The site on the probable RNA-binding protein EIF1AD poses a problem of mixed chemistry. Hydrophobic side chains from its strands and a helix lie beside a polar turn and positively charged arginines and lysines. A binder has to cover the greasy surface without burying polar groups that are left with no partner.

The target sequence was: MSKTTKKKHVTKEVMDDFVLPEEKEQIVMVTAGRGNNLHEVQDPSGNRFLVSMPTKFRKNVWIKRGDFIIVNPIEEGDRVKAEIVSILYKDQIKYIKDEGKW

The binder was a nanobody, and the first working design was: QVQLQESGGGLVEAGGSLRLSCLGSGLTESFYAVGWFRQAPGKEREFVASIMFEFGLTNYADSVKGRFTISRDNAKNTVYLQMSSLKPEDTAVYYCAGLSYYGDQVWGQGTQVTVSS

Backbone model:
């Protein structure tokens, strides 16, 4: 129930600076592109895994090594462990810091 | 190549405190984050805490929340782990690791923390 509400909130903020991580979501750093809209990332615990870029982002969003993103875990994924729900640009990073959510 | 050096470990009674240090020349230029990890005998290495430099974002394992605090001093190229309310279960070798933008981890040598009851 709350997940459905949170997914709608995150989708709405794809273009905005208002996205905050939901309970299951985490901020990760992009280490590499892997083709087929897949990216390798590293989480705060040092774990590396693949994430998918959803169709809604693919033609209009570029991410690269060193970018920070919010991801949502995929419980039934095999190689791909999460999907990208937001890309953190400088303005979004400042917003998150100012909200004290770190 | 940046090398990390841990210090501050030792023997302490339960309820006590210790501060671990992780020193690395050029630490914030080489890594986006530093993490603390620990490994007790017979157990796998586990995450303790991390700090992402760009954000000042800290993360803690549930087992240490409210007791441990990670911080940094850029002027000294040092990341600290302040440990309070120590329990025998916190006994382990503590490692710091630099997390590079390429996904590599650069590890220090480790420092022993022993908490006696």
């Amino acid at each position: 129930m709350s997940k459905t509400t949170k997914k709608k909130h995150v989708t709405k903020e794809v273009m905005d600076d208002f996205v905050l991580p939901e309970e299951k979501e985490q901020i990760v750093m992009v280490t590499a592109g892997r083709g087929n809209n897949l990216h390798e990332v590293q989480d705060p615990s040092g774990n590396r895994f693949l994430v998918s870029m959803p169709t809604k982002f693919r033609k209009n969003v570029w991410i690269k090594r060193g970018d920070f993103i919010i991801v949502n875990p995929i419980e039934e994924g095999d190689r791909v462990k999460a999907e990208i729900v937001s890309i953190l640009y400088k303005d979004q990073i400042k917003y998150i810091k100012d909200e004290g959510k770190w | 190549q940046v090398q990390l050096q841990e210090s501050g470990g030792g023997l302490v009674e339960a309820g006590g405190s210790l501060r671990l240090s992780c020193l690395g020349s050029g630490l914030t230029e080489s890594f986006y984050a530093v993490g603390w990890f620990r490994q007790a005998p017979g157990k796998e290495r586990e995450f303790v805490a991390s700090i992402m430099f760009e954000f000042g974002l800290t993360n803690y394992a549930d087992s240490v929340k409210g007791r441990f605090t990670i911080s940094r001093d850029n002027a000294k190229n040092t990341v600290y782990l302040q440990m309070s309310s120590l329990k025998p279960e916190d006994t382990a070798v503590y490692y710091c690791a630099g997390l590079s933008y390429y996904g590599d981890q650069v590890w220090g040598q480790g420092t022993q923390v022993t908490v006696s009851s």

All structures and binding effects described here came from computation, not measurement. Residues are numbered sequentially along each chain, not by an antibody convention. Every swap was made in the binder, and each design was compared with the working design, the best one up to that point.

## Design 1: position 56

Swapping glycine 56 to aspartate in CDR2 left predicted binding about the same. Neither residue kept a steady contact with the target, so the added carboxylate apparently had little to act on. The working design stayed as it was.

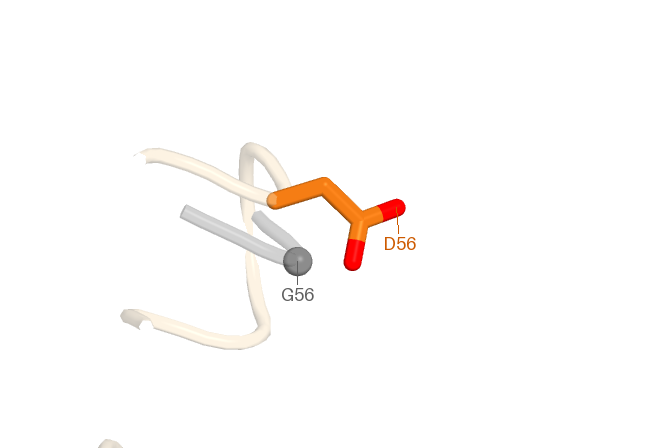
Glycine 56 to aspartate, with the old residue gray and the new one orange; target residues, blue in close-ups, are too distant to be drawn here. Dashes in these pictures mark polar contacts in a single prediction; a bond that most other predictions lack is treated as absent in the text.

## Design 2: position 54

Changing glutamate 54 to leucine in CDR2 was expected to make little difference to affinity. A backbone hydrogen bond to target Lys97 gave way to packing against target Phe68, Ile93 and Lys97. Binder Met52 also reached target Ile27, and binder Tyr101 reached target Phe68. The hydrophobic gains may simply have balanced the polar loss, and the swap was not kept.

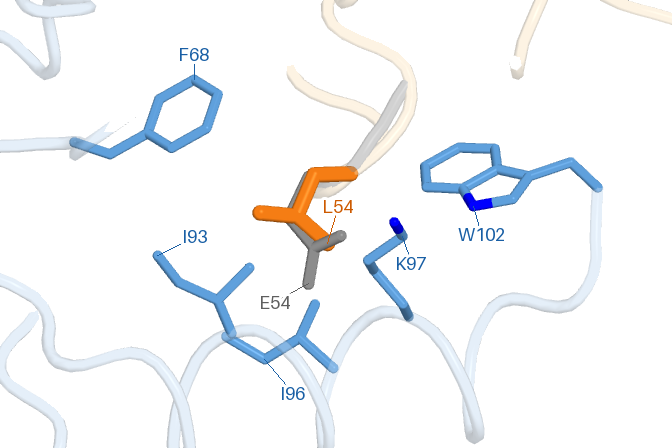
Glutamate 54 to leucine, with the old binder laid onto the new pose, near target Phe68, Ile93 and Lys97.

## Design 3: positions 54 and 104

With glutamate 54 to leucine joined by aspartate 104 to leucine in CDR3, the nanobody was predicted to bind far worse. It could not be placed reliably on the target, and the pair was dropped. Since Leu54 alone had been tolerated, suspicion fell on position 104 or the combination. Binder Asp104 had no steady target contact, so any role, perhaps in shaping its loop, was probably indirect.

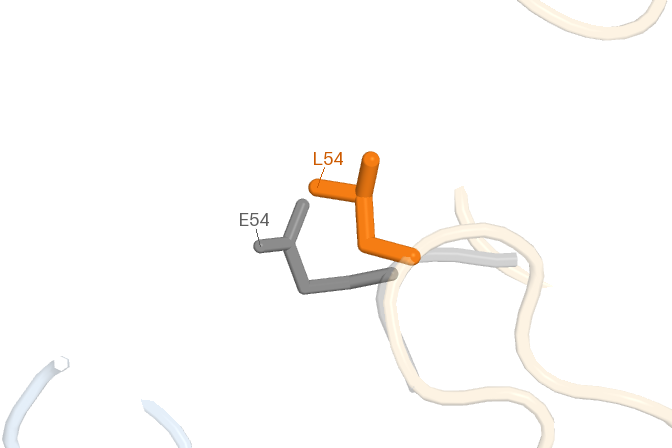
Glutamate 54 to leucine, laid onto the working design's pose, with no target residue near enough to draw.

## Design 4: positions 99 and 105

Two CDR3 swaps, leucine 99 to alanine and glutamine 105 to methionine, made the modelled interaction much weaker. Leu99 had rested against target Gly46, and Gln105 had hydrogen-bonded to that glycine's backbone. Alanine has less reach and methionine cannot donate such a bond, so either could have contributed. No dependable complex emerged, and neither swap was kept.

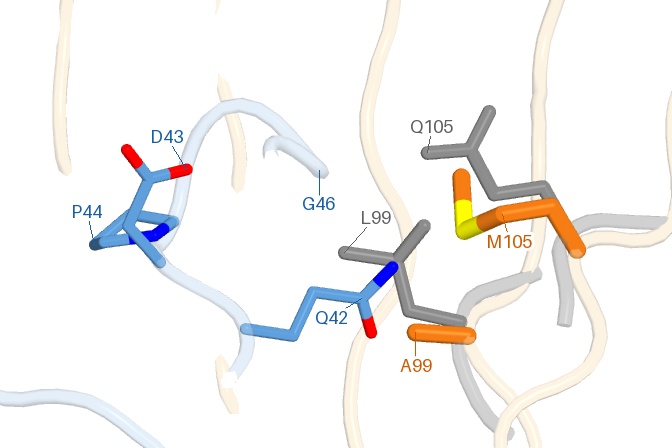
Leucine 99 to alanine and glutamine 105 to methionine, laid onto the working design's pose beside target Gln42, Asp43, Pro44 and Gly46.

## Design 5: positions 57 and 103

Leucine 57 to isoleucine in CDR2, together with glycine 103 to leucine in CDR3, was expected to reduce affinity sharply. Binder Leu57 had touched target Trp102, while the backbone of binder Gly103 had hydrogen-bonded to target Gln42 and Arg48. A side chain at 103 might obstruct that close approach, but the new pose was uncertain and the swaps were not separated. Both were discarded.

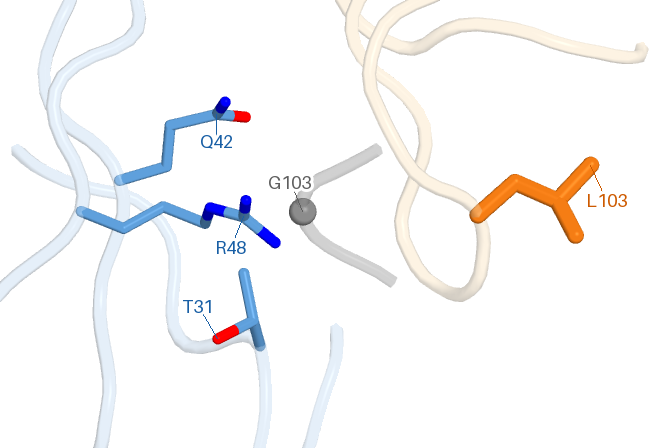
Glycine 103 to leucine, overlaid on the working design's pose near target Thr31, Gln42 and Arg48.

## Design 6: position 102

The modelled interaction got weaker on changing tyrosine 102 to aspartate in CDR3. The ring had lain against target Arg65, whereas aspartate only grazed target Arg48 and Arg65. An acid looks attractive near arginines, but here a broad aromatic face seemed more useful. Binder Asn59 also lost target Pro44, although binder Leu99 gained it and binder Met52 reached target Ile27. Tyrosine stayed.

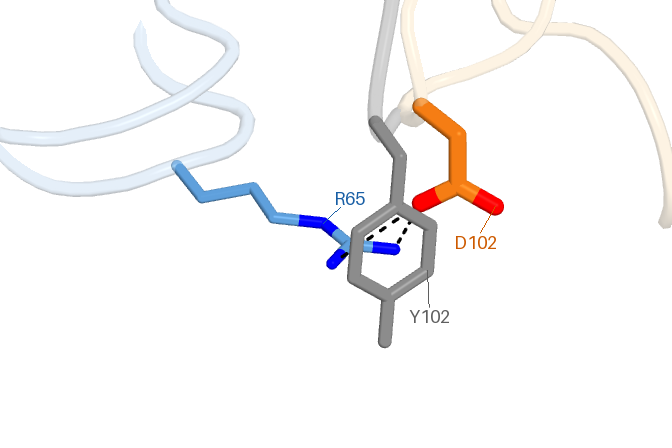
Tyrosine 102 to aspartate beside target Arg65.

## Design 7: positions 56 and 99

Combining glycine 56 to aspartate with leucine 99 to phenylalanine gave a design predicted to bind better. Where leucine had met only target Gly46, the ring spread across target Gln42, Ser45 and Gly46. Asp56 merely brushed target Trp102. Backbone hydrogen bonds from binder Glu54 to target Lys97 and from binder Gly103 to target Arg48 were lost.

Wider coverage of the turn was a plausible source of the gain, given that Asp56 alone had changed little, though Phe99 was not introduced by itself. Both swaps entered the working design.

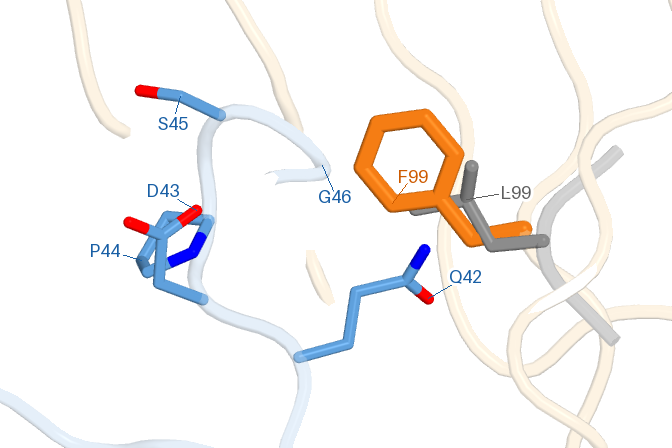
Leucine 99 to phenylalanine beside target residues Gln42 through Gly46.

## Design 8: position 99

A large drop in affinity was expected from phenylalanine 99 to serine. The ring that had covered target Gln42, Ser45 and Gly46 was gone, and the binder found no convincing pose. A small polar side chain probably offered too little surface to lie against the turn. Phe99 was retained.

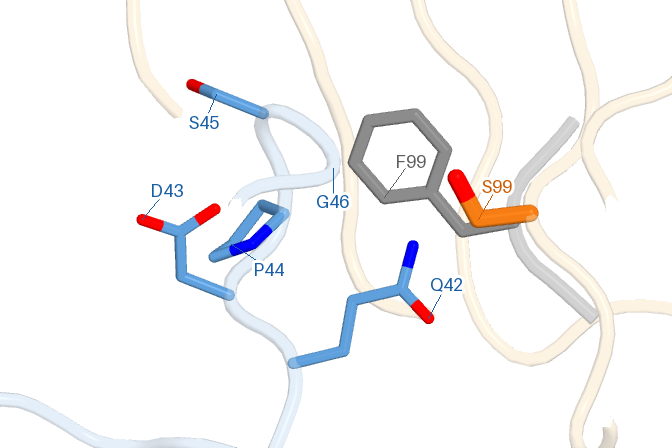
Phenylalanine 99 to serine, with target residues Gln42 through Gly46.

## Design 9: positions 32 and 103

This design carried tyrosine 32 to arginine in CDR1 and glycine 103 to methionine, and it was predicted to bind much worse. Tyr32 had packed against target Met29 and Phe68, and both it and the Gly103 backbone had hydrogen-bonded to target Gln42. Charge beside a hydrophobic patch and crowding at the glycine were both possible causes, but no trustworthy pose was available to distinguish them. The pair was set aside.

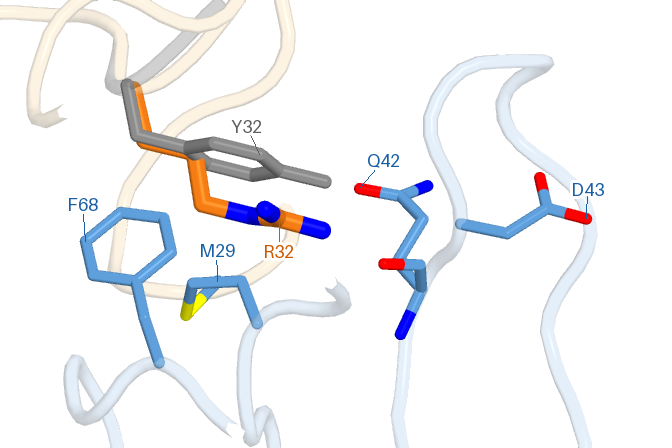
Tyrosine 32 to arginine, laid onto the working design's pose near target Met29, Gln42, Asp43 and Phe68.

## Design 10: position 32

On its own, tyrosine 32 to serine greatly weakened the modelled interaction. The binder's placement became unreliable. Serine kept a hydroxyl but lacked the ring that had met target Met29 and Phe68 and carried the hydroxyl out to target Gln42. This suggested that the position needed bulk and reach, and the swap was rejected.

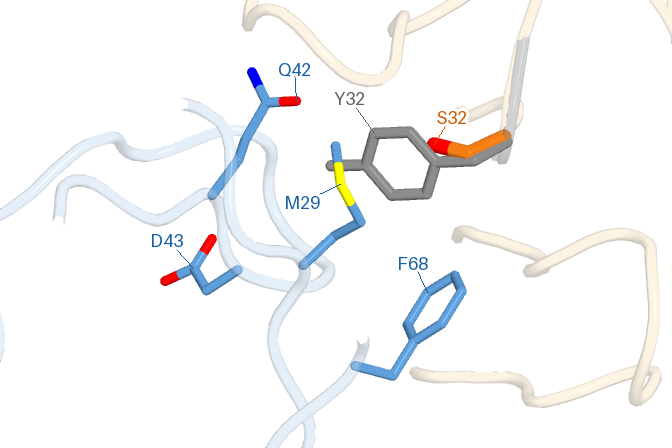
Tyrosine 32 to serine, overlaid on the working design's pose with target Met29, Gln42, Asp43 and Phe68.

## Design 11: positions 32 and 105

Pairing tyrosine 32 to valine with glutamine 105 to tyrosine was expected to reduce affinity severely. Valine is hydrophobic but short, and cannot replace the side-chain hydrogen bond to target Gln42. The other swap removed the amide that had bonded to the backbone of target Gly46. The complex was too uncertain to apportion the loss, and neither swap went forward.

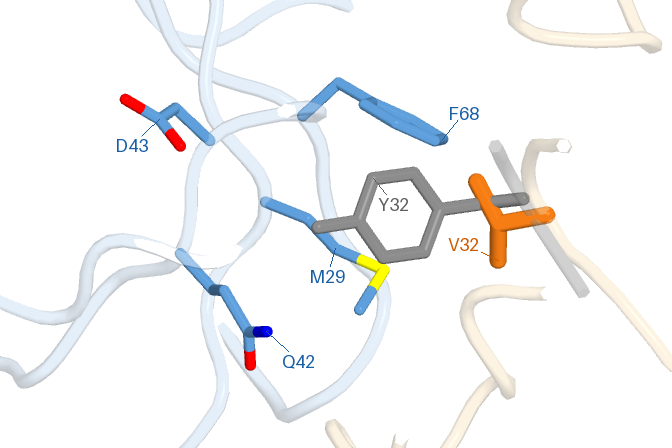
Tyrosine 32 to valine beside target Met29, Gln42, Asp43 and Phe68.

## Design 12: positions 101 and 102

Predicted binding was far worse after the neighbouring CDR3 swaps tyrosine 101 to asparagine and tyrosine 102 to threonine. Tyr101 had sat against target Met29 and Gly66, but asparagine only skimmed that area. Threonine still packed against target Arg65.

Elsewhere, binder Gly103 switched its hydrogen bond from target Gln42 to Arg48, binder Leu57 lost target Ile27, and binder Glu54 gained a salt bridge with target Lys90. Lost aromatic packing may have unsettled the interface, though neither swap was isolated. Both tyrosines stayed.

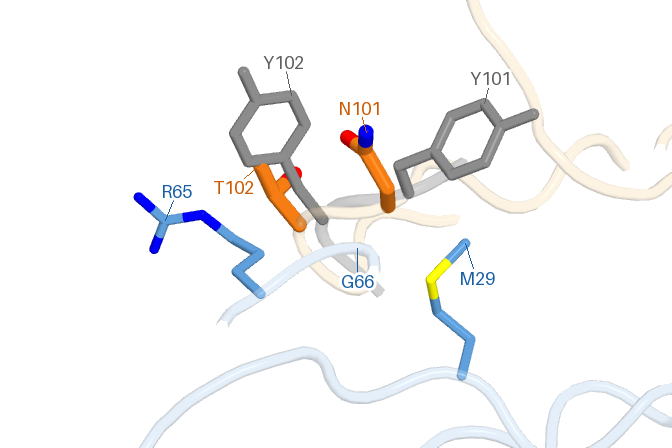
Tyrosine 101 to asparagine and tyrosine 102 to threonine, with target Met29, Arg65 and Gly66.

## Design 13: positions 32 and 99

Tyrosine 32 to aspartate, combined with phenylalanine 99 to tyrosine, left the modelled interaction far weaker. No reliable pose remained. Aspartate replaced the ring beside target Met29 and Phe68 with a short, charged group, while Tyr99 added a hydroxyl to the ring that had covered the turn. Design 10 made the lost ring at 32 a plausible cause, leaving tyrosine's own effect at 99 unknown. Neither was adopted.

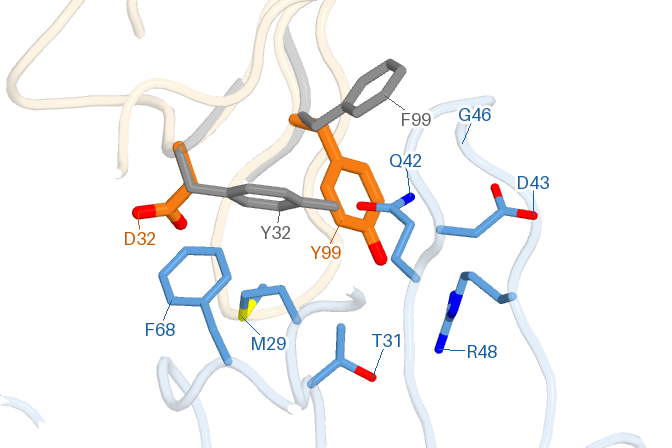
Tyrosine 32 to aspartate and phenylalanine 99 to tyrosine, laid onto the working design's pose near target Met29, Gln42, Gly46 and Phe68.

## Design 14: position 52

The nanobody was predicted to bind worse with methionine 52 to leucine in CDR2. Methionine had spanned target Ile27, Pro44 and Phe68, whereas leucine kept only Phe68. Binder Leu57 also lost target Ile27. Both residues tried at 52 are hydrophobic, so methionine's longer, unbranched shape probably made the difference. It was retained.

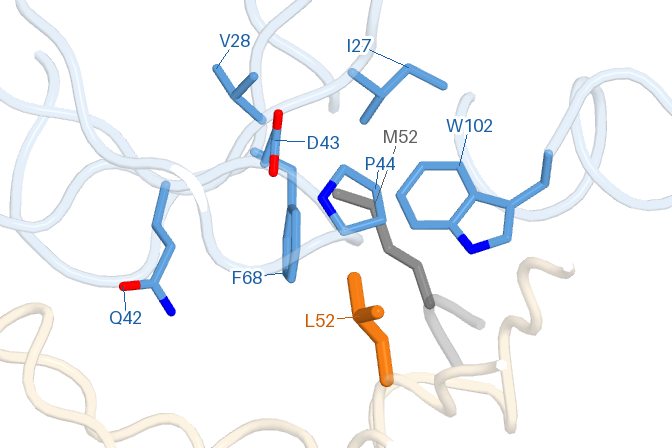
Methionine 52 to leucine among target residues including Ile27, Pro44 and Phe68.

## Design 15: position 32

Swapping tyrosine 32 to tryptophan was expected to enhance affinity. Tryptophan preserved the contacts with target Met29 and Phe68 and the hydrogen bond to target Gln42, and added packing against Gln42 and Asp43. The indole apparently suited this mixed surface by offering a larger aromatic face while still carrying a hydrogen-bond donor.

Binder Asp56 now met target Lys97 and binder Phe99 reached target Pro44, although binder Gln105 lost its bond to target Gly46. This became the working design.

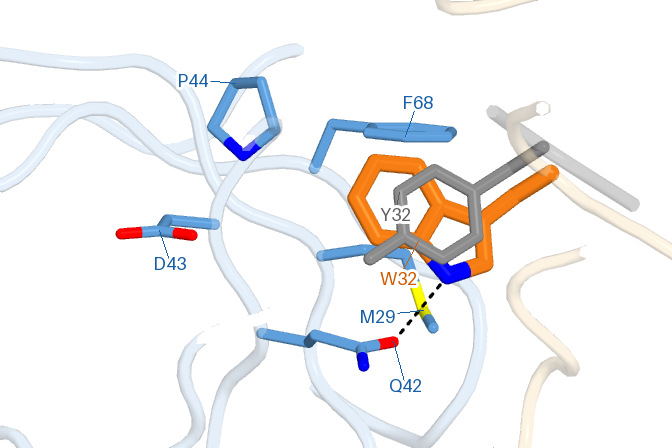
Tyrosine 32 to tryptophan, with target Met29, Gln42, Asp43, Pro44 and Phe68.

## Design 16: positions 55 and 105

With phenylalanine 55 to leucine in CDR2 and glutamine 105 to isoleucine, the modelled interaction got stronger. Leu55 kept target Ile27, Phe68 and Ile96 but gave up Leu88 and Ile93. Ile105, like the glutamine before it, made only glancing contact. Binder Leu57 gained target Ile96, while binder Asp56 lost its packing and salt bridge with target Lys97. These contacts did not explain the improvement, and neither swap could be credited alone. Both joined the working design.

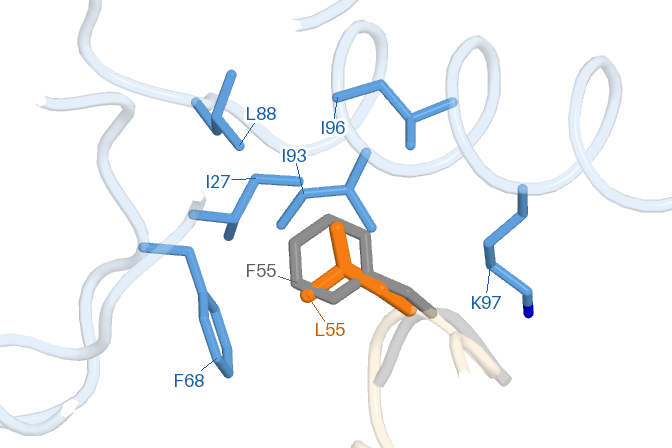
Phenylalanine 55 to leucine near target Ile27, Phe68, Leu88, Ile93 and Ile96.

## Design 17: position 99

Changing phenylalanine 99 to glutamate was expected to reduce affinity greatly. The ring had covered target Gln42, Pro44, Ser45 and Gly46, and its replacement left the binding geometry unresolved. Stripping water from a carboxylate against this turn, near target Asp43, would probably be costly. The working design kept Phe99.

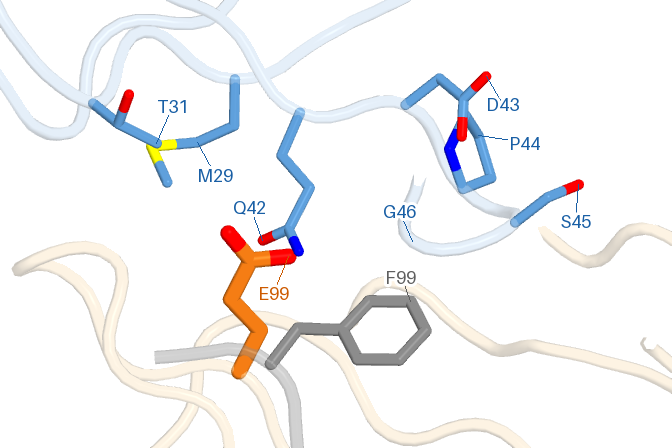
Phenylalanine 99 to glutamate, laid onto the working design's pose near target Met29, Thr31 and Gln42 through Gly46.

## Design 18: positions 55 and 99

Two reversions, leucine 55 to phenylalanine and phenylalanine 99 to leucine, left predicted binding essentially unchanged. Phe55 regained target Leu88 and Ile93, while Leu99 held target Gln42, Pro44 and Gly46 but not Ser45. Binder Trp32 reached target Pro44, binder Asp56 recovered its packing and salt bridge with target Lys97, and binder Leu57 lost target Ile96. The swaps may each have been neutral or may have cancelled out. Neither was kept.

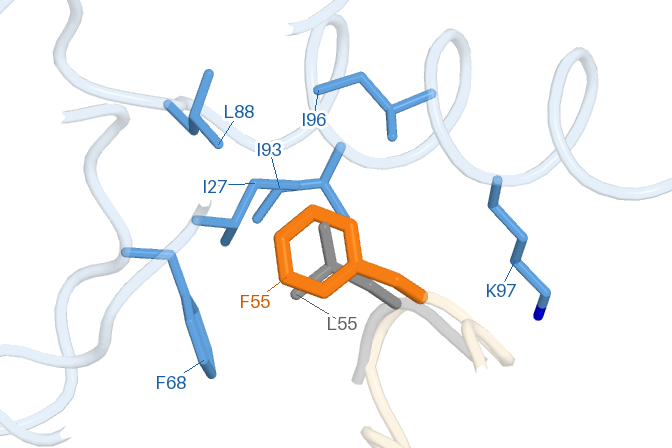
Leucine 55 to phenylalanine near target Ile27, Phe68, Leu88, Ile93 and Ile96.

## What the target wants

Design 16 was the best overall, with a confidently modelled interface, and was predicted to bind far better than the starting nanobody. It carried tyrosine 32 to tryptophan, phenylalanine 55 to leucine, glycine 56 to aspartate, leucine 99 to phenylalanine and glutamine 105 to isoleucine.

Its sequence was: QVQLQESGGGLVEAGGSLRLSCLGSGLTESFWAVGWFRQAPGKEREFVASIMFELDLTNYADSVKGRFTISRDNAKNTVYLQMSSLKPEDTAVYYCAGFSYYGDIVWGQGTQVTVSS

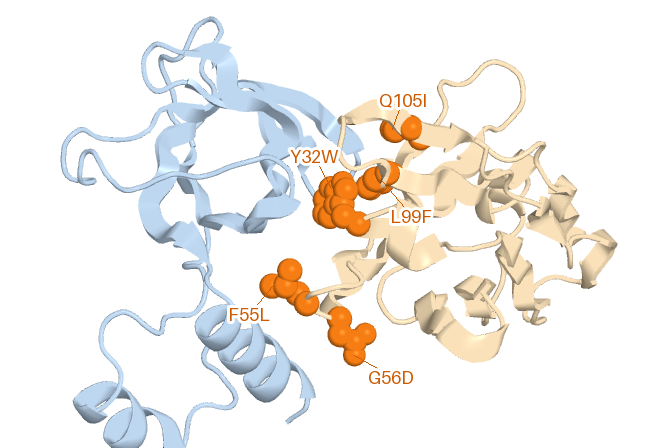
The whole final complex, with the target pale blue, the binder pale orange and the side chains that differ from the start as orange spheres.

The predictions favored a large aromatic residue with a hydrogen-bond donor at binder position 32, where tryptophan bridged target Met29, Phe68 and Gln42. At binder position 99 they favored a substantial hydrophobic side chain over the target's Gln42 to Gly46 turn: phenylalanine, with leucine also workable. In CDR2, they preferred methionine to leucine at 52, near target Ile27 and Pro44, and accepted leucine or phenylalanine at 55 against the hydrophobic patch around target Phe68 and Ile96.

They also favored keeping binder Tyr101 and Tyr102 against the surface formed by target Met29, Arg65 and Gly66. The case for preserving binder Gly103 and Asp104, and for choosing Asp56 and Ile105, was less certain because it rested on paired swaps. The clearest things to avoid in these models were losing the ring at binder position 32, placing a small polar or acidic residue at 99, and trading the ring at 102 for an acid simply because the target has arginines nearby.